Student: Which surface of the target does this minibinder cover?

Tutor: The target is a bacterial deazaflavin-dependent oxidoreductase of the nitroreductase family. The binder covers a hydrophobic helical face, the proline-rich loop before it, and neighbouring strands edged by basic residues. All structures and binding effects here come from computation, not experiment.

Student: The target is: METRLGLAMPELEIPPRGTRGTDPPGGALLQRLIKPLAGMMVSRYRKSKGPTPPVMMGFPTVLLTTVGARTGNEHTHVLGGFAEGGDRWLVVASKGGSATHPHWFINLCKNPDRVWLEIGSRKVKVSPTVLKGAERETAYAKVVAVAPRYGSYLTKTDREIPVIRLEPVTE

The starting binder is: MKLTEEQKELLKIAKSQYDNYSEEEKKAHKEAEKEDVLAAVVVDNFFDFPFVIYITKDGNTYAKPLSDDPDKKSEVIELYRKR

The predicted pose of the binder on its target:
């Protein structure tokens, strides 16, 4: 029997969902029409070149890869990505002001040692921290200063929208 | 002009959004002024990033990322080409 010496990171606590939030527009016909958009955006992101996050939605963007809690499959999403200095990055689990968390946030919390970030052409494994209290509030305000759209989500939901700090895993 | 079922659904959504102004809908209408557009719909909640989907007067349907910077060129994704 092969012995392993590594320790898995503990799961991160998932904050409660909200009772009020936005809904996706339209029904099954619209969802069918727009289904391929997410994959197309990931592909277009990866064709970009350079050392800094491309601006694809009016603010800097990154790719976040997480691992499905039940399936073990990798899932990659285009997100707003906000530099904090010291090679630390913030992502926001806003989901347009939905009452529920995006699935990538659930996956990140369940598998916190299997998270990757693409920043322009650079791909790194990262360690996530879900910010809380005053630190979260300060980080969220910094995101709004760069991307005012994120301010509107605060009025649309009673869910405490998570802010996640991502730090590259170093040697 | 004959519209697809998906385009008919988009027109219903666009009418509803127009009647209930939001910052997102204001931006979608501002972008539409630059296109030969019959209707535009903001899709925010479905993805982790926002899109505008619009129908042109020629019967095509496109999507592009919603931009907060009016000088930033948006990528256009064709969802349906008539004929």
């Amino acid at each position: 029997m092969e012995t392993r010496l590594g320790l898995a990171m503990p799961e991160l606590e998932i904050p409660p969902r909200g009772t009020r939030g936005t809904d996706p527009p339209g029904g099954a016909l619209l969802q069918r029409l727009i289904k391929p958009l997410a994959g197309m955006m990931v592909s277009r992101y990866r064709k970009s070149k350079g050392p800094t996050p491309p601006v694809m939605m009016g603010f800097p963007t990154v790719l976040l890869t997480t691992v499905g809690a039940r399936t073990g499959n990798e899932h990659t999403h285009v997100l707003g990505g906000f530099a904090e200095g010291g090679d630390r990055w913030l992502v926001v689990a806003s989901k347009g002001g939905s009452a529920t968390h995006p699935h990538w946030f659930i996956n990140l919390c369940k598998n916190p040692d299997r998270v990757w970030l693409e920043i322009g052409s650079r791909k790194v494994k990262v360690s996530p921290t879900v910010l809380k209290g005053a630190e979260r509030e300060t980080a969220y305000a910094k995101v709004v200063a760069v991307a005012p759209r994120y301010g509107s989500y605060l009025t649309k939901t009673d869910r405490e929208i998570p802010v996640i700090r991502l730090e590259p895993v170093t040697e | 002009m004959k519209l697809t079922e998906e385009q008919k659904e988009l027109l219903k959504i666009a009418k509803s959004q127009y009647d209930n102004y939001s910052e997102e809908e204001k931006k979608a209408h501002k972008e539409a002024e630059k296109e030969d557009v019959l209707a535009a719909v903001v899709v925010d909640n479905f993805f982790d990033f926002p899109f505008v989907i619009y129908i042109t007067k020629d019967g095509n349907t496109y999507a592009k990322p919603l931009s907060d910077d009016p000088d930033k060129k948006s990528e256009v994704i064709e969802l349906y080409r008539k004929r």

What comes of proline in place of Glu6, alanine in place of Ile13, glutamine in place of Asp44 and glutamate in place of Lys72? The old residues' target partners include Arg32, Pro25, Tyr153 and, marginally, Val55, respectively.

Tutor: Together the edits are predicted to be beneficial, giving the running best, from which variants are made until it is beaten. Gln44 hydrogen-bonds to target Lys156 and Glu72 meets target Met56, perhaps outweighing the lost Arg32 salt bridge.

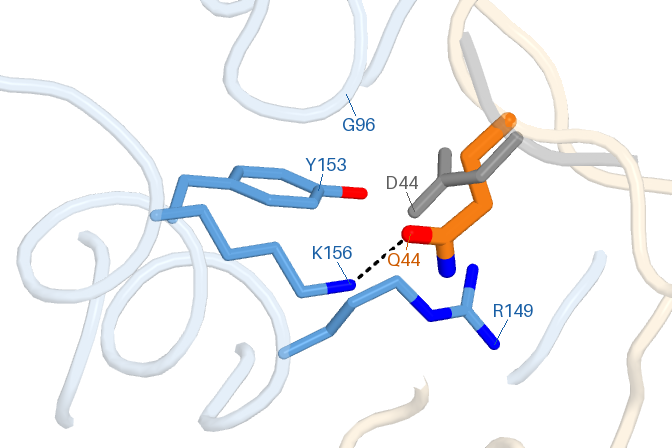
Glutamine (orange) in place of Asp44 (gray), with target Tyr153 and Lys156 (blue). Dashes in these pictures mark polar contacts in a single prediction; only those that persist from model to model count as bonds in the text.

Student: And glutamate in place of Gln17, proline in place of Asp48, leucine in place of Phe51 and isoleucine in place of Tyr80? On the target, Gln17 grazes the proline-rich loop, Asp48 hydrogen-bonds to Trp104, and Phe51 touches Leu37 and Met41. Tyr80 has no steady partner.

Tutor: This is predicted to be strongly deleterious, and no reliable binding arrangement emerges. Losing the Asp48 and Phe51 contacts may be responsible, but neither edit is isolated.

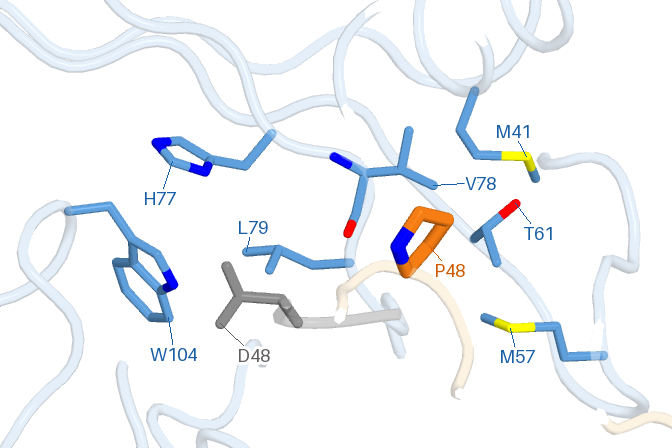
Proline in place of Asp48, overlaid on the earlier pose, with target Leu79 and Trp104.

Student: What about glycine in place of Ala14, which lacks steady contact, and aspartate in place of Phe47, which touches target Ile34, Leu37 and Ala38?

Tutor: Predicted to be beneficial, both edits are kept. Gly14 stays unengaged, while Asp47 reaches target Leu79 and hydrogen-bonds to Trp104. Binder Phe46 takes over Leu37 and Ala38, so the loop seems to gain polar bonds while keeping the helix covered.

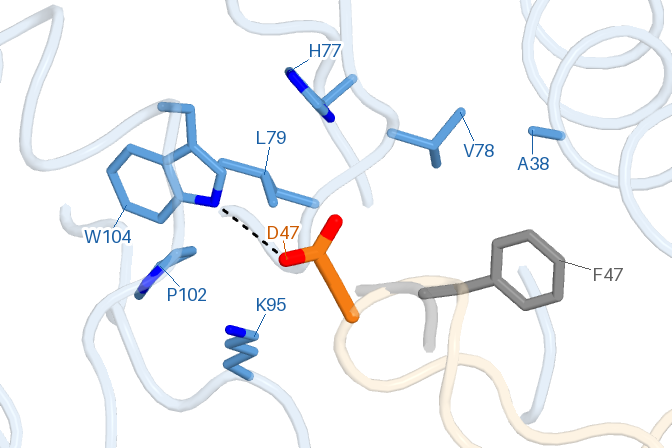
Aspartate in place of Phe47, with target Leu79 and Trp104.

Student: How about lysine in place of Glu9 and serine in place of Glu72? Both glutamates hydrogen-bond to target backbone, at Ala28 through Leu30 and at Met57, respectively.

Tutor: The pair is predicted to be strongly deleterious. Lys9 only brushes target Gly26, and Ser72 has no lasting contact. Carboxylates probably suit the exposed backbone NH groups, from which lysine cannot accept bonds.

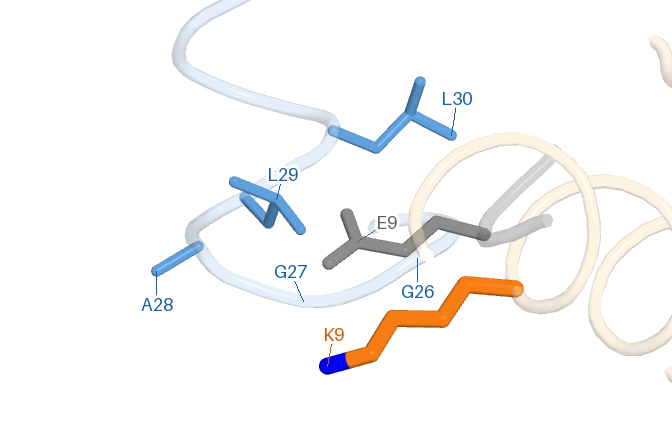
Lysine in place of Glu9, with target Gly26 through Leu30.

Student: And isoleucine in place of Phe46, which lies against target Ile34, Leu37, Ala38 and Met41?

Tutor: That edit is predicted to be beneficial and joins the running best. Ile46 retains all but Met41. Binder Asp47 trades its partners for target His77, and binder Asp48 gains target Phe59 and Leu79. A smaller hydrophobe may let the loop settle better.

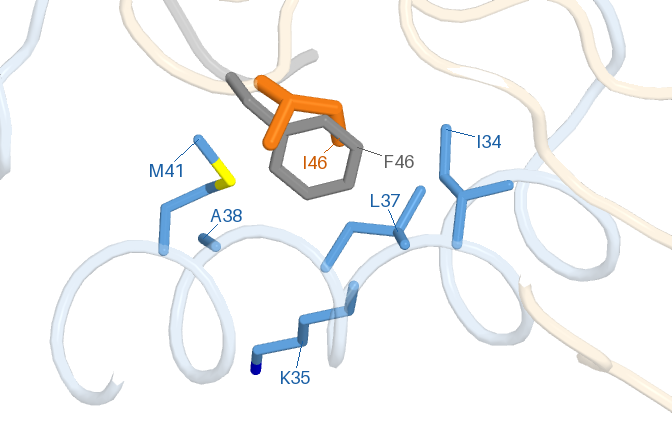
Isoleucine in place of Phe46, with target Ile34, Leu37 and Ala38.

Student: What of threonine in place of Val42, which just grazes target Pro25?

Tutor: The predicted effect is strongly deleterious. Thr42 grazes Pro25 too, so local contacts do not explain it. Binder Glu24 loses its salt bridge to target Arg149; possibly the hydroxyl disturbs the binder's own packing.

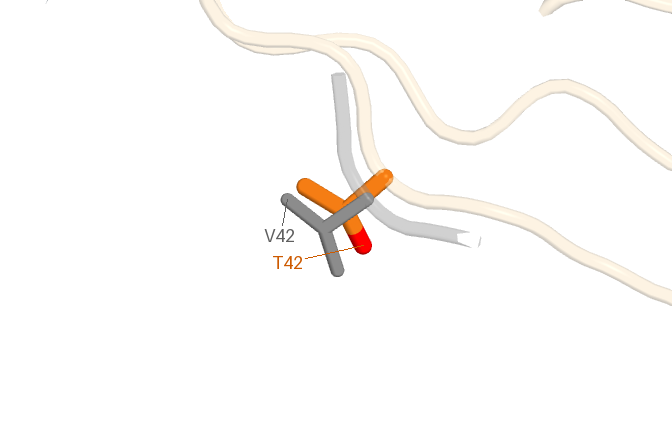
Threonine in place of Val42, with no target residue near enough to draw.

Student: Suppose we have leucine in place of Pro6, Gln44 and Asn45, and valine in place of Ile46. On the target, Pro6 touches Leu29 and Leu33, Gln44 skims Lys156, Asn45 hydrogen-bonds to Gln31, and Ile46 covers the helix.

Tutor: This variant is predicted to be strongly deleterious. Leu6 keeps the same partners and Leu44 skims target Gly96, but Leu45 occupies target Ile34 and Leu37 while Val46 moves to target His77. The extra hydrophobe may pull the loop out of register.

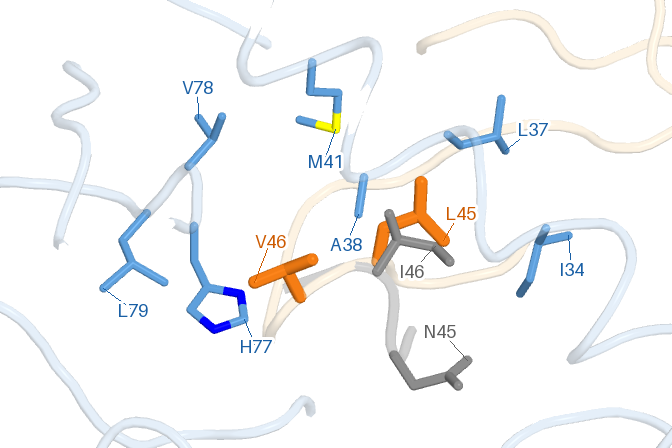
Leucine in place of Asn45 and valine in place of Ile46, with target Ile34, Leu37 and His77.

Student: And lysine in place of Glu72, which bonds to the backbone of target Met57?

Tutor: The reversion is predicted to be deleterious. Lys72 finds no steady partner, suggesting that the backbone bond matters.

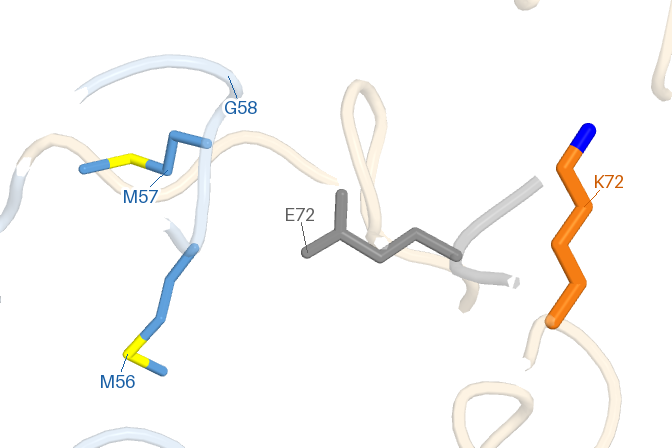
Lysine in place of Glu72, with target Met56, Met57 and Gly58.

Student: What about aspartate in place of Glu5, which touches target Leu29, and tyrosine in place of Ser22, which brushes target Ser152 and Lys156?

Tutor: They are predicted to be strongly deleterious together. Asp5 still touches Leu29, and Tyr22 has no stable contact. Binder Phe51 loses target Met40, but the contacts leave so large an effect unexplained.

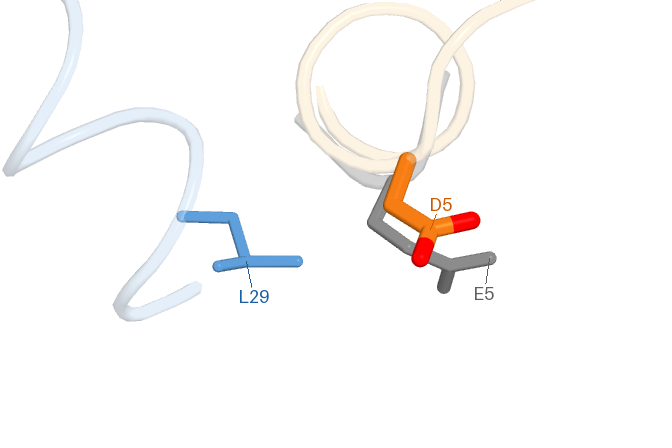
Aspartate in place of Glu5, with target Leu29.

Student: How does phenylalanine fare in place of Glu72, the partner of target Met57?

Tutor: It is predicted to be deleterious. The ring touches target Met41, Arg44, Met56 and Met57, yet broader packing apparently cannot replace the hydrogen bond.

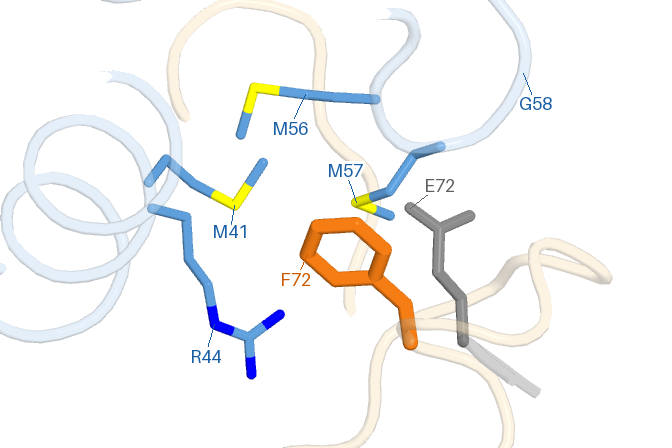
Phenylalanine in place of Glu72, with target Met41, Arg44, Met56 and Met57.

Student: And glutamate in place of Gln44, which lightly contacts target Thr22, Lys95, Gly96 and Lys156?

Tutor: The prediction is deleterious. Glu44 forms a salt bridge with Lys156, but binder Glu25 and Glu24 lose theirs with target Lys156 and Arg149. The new charge may compete with existing pairs.

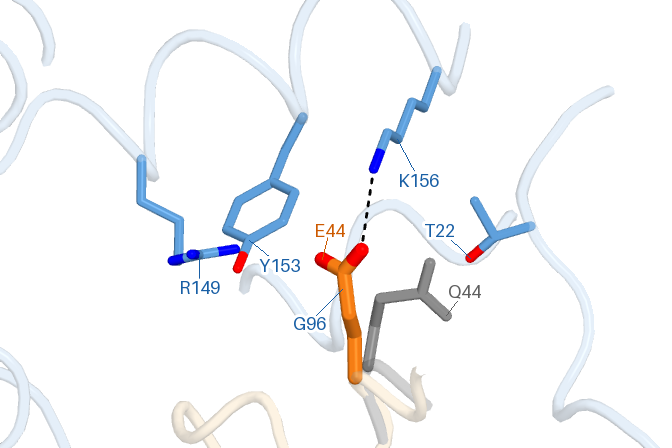
Glutamate in place of Gln44, with target Arg149 and Lys156.

Student: What of arginine in place of Glu72, beside target Met57?

Tutor: Arginine is predicted to be deleterious. It gives up the backbone bond and sits near target Arg44, where like charges probably repel.

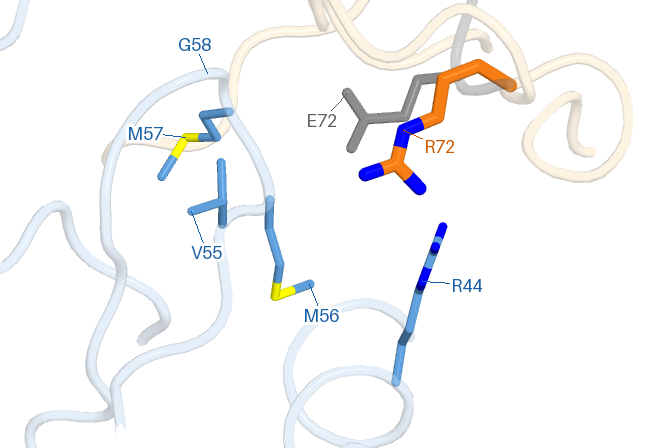
Arginine in place of Glu72, with target Arg44 and Met57.

Student: Consider histidine in place of Gln17, which rests on target Pro25, and tyrosine in place of Leu66, whose backbone bonds to target Arg149.

Tutor: That combination is predicted to be deleterious. His17 keeps Pro25 and bonds to target Asp23's backbone, but Tyr66 scarcely reaches Arg149. The loss may outweigh the gain.

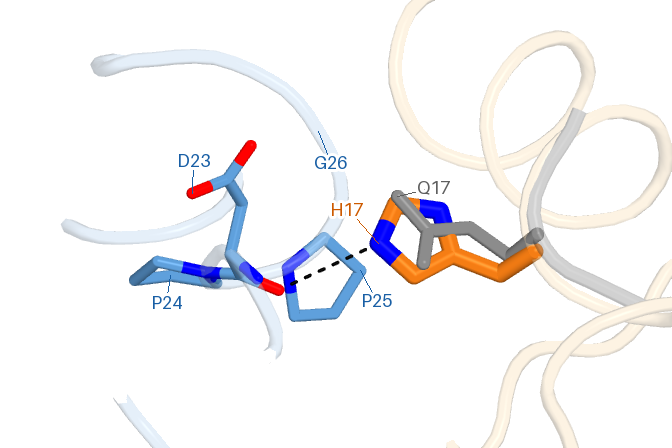
Histidine in place of Gln17, with target Asp23 and Pro25.

Student: And valine in place of Pro6, aspartate in place of Asn45, leucine in place of Glu75 and proline in place of Leu79? Their target partners include Leu33, Gln31, Arg44 and Leu37, respectively.

Tutor: A strongly deleterious effect is predicted, and the binder shifts. On the target, Val6 keeps only Leu29, Asp45 meets Ile34, and Leu75 meets Leu37 and Met40. Pro79 loses contact and may disrupt its strand, though the cause is not isolated.

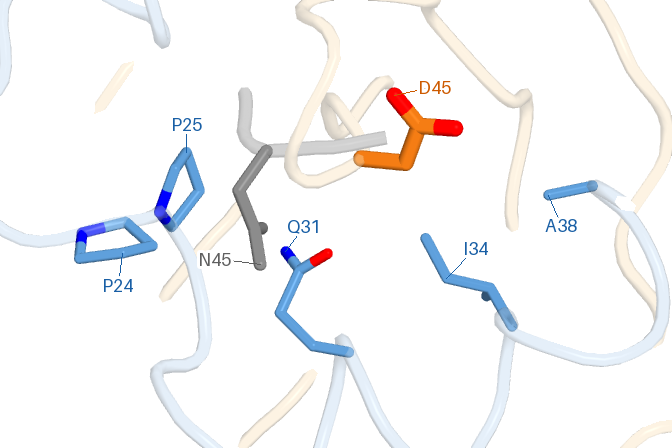
Aspartate in place of Asn45, with target Gln31 and Ile34.

Student: What about isoleucine in place of Gln17, against target Pro25?

Tutor: This edit is predicted to be deleterious. Ile17 moves to target Pro24, and binder Ala13 and Val41 lose Pro25. Branching may spoil the fit around that loop.

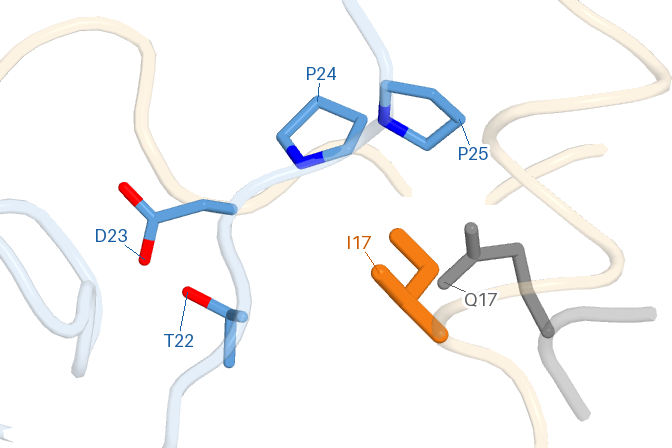
Isoleucine in place of Gln17, with target Pro24 and Pro25.

Student: Which design is best overall?

Tutor: The one carrying Pro6, Ala13, Gly14, Gln44, Ile46, Asp47 and Glu72, edits predicted to be strongly beneficial together relative to the start. Its sequence is: MKLTEPQKELLKAGKSQYDNYSEEEKKAHKEAEKEDVLAAVVVQNIDDFPFVIYITKDGNTYAKPLSDDPDEKSEVIELYRKR

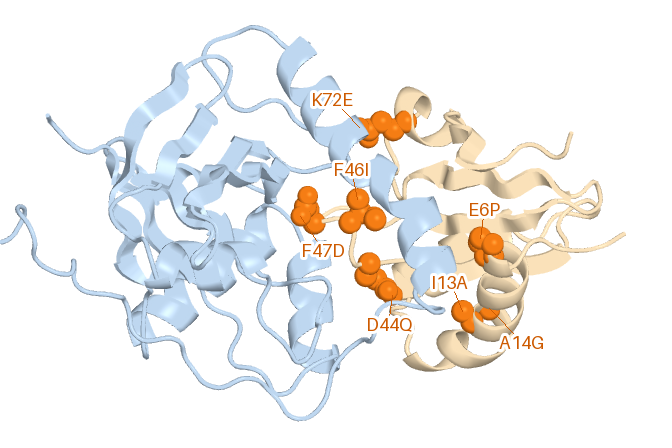
The final complex, with the target pale blue, the binder pale orange and changed side chains as orange spheres.

Student: So what does this target want from a binder?

Tutor: The predictions favor hydrophobic binder residues, Ile46, Phe51, Ile53, Ile77 and Leu79, along the target helix from Leu33 to Met41, with isoleucine preferred to phenylalanine at 46. Binder Phe49 nestles against target Met57, Phe59 and Val78.

Around these, they favor polar binder residues: Glu9 and Glu72 bonding to target backbone, Asn45, Asp47 and Asp48 hydrogen-bonding from the loop, and Glu24, Glu25 and Glu75 pairing with target Arg149, Lys156 and Arg44. Of these, only Glu72 is tested alone.

They disfavor basic residues or phenylalanine at binder position 72, threonine at 42, glutamate at 44, isoleucine at 17 and, less certainly, proline at 48 or 79. A new contact is worth judging by the existing ones it displaces.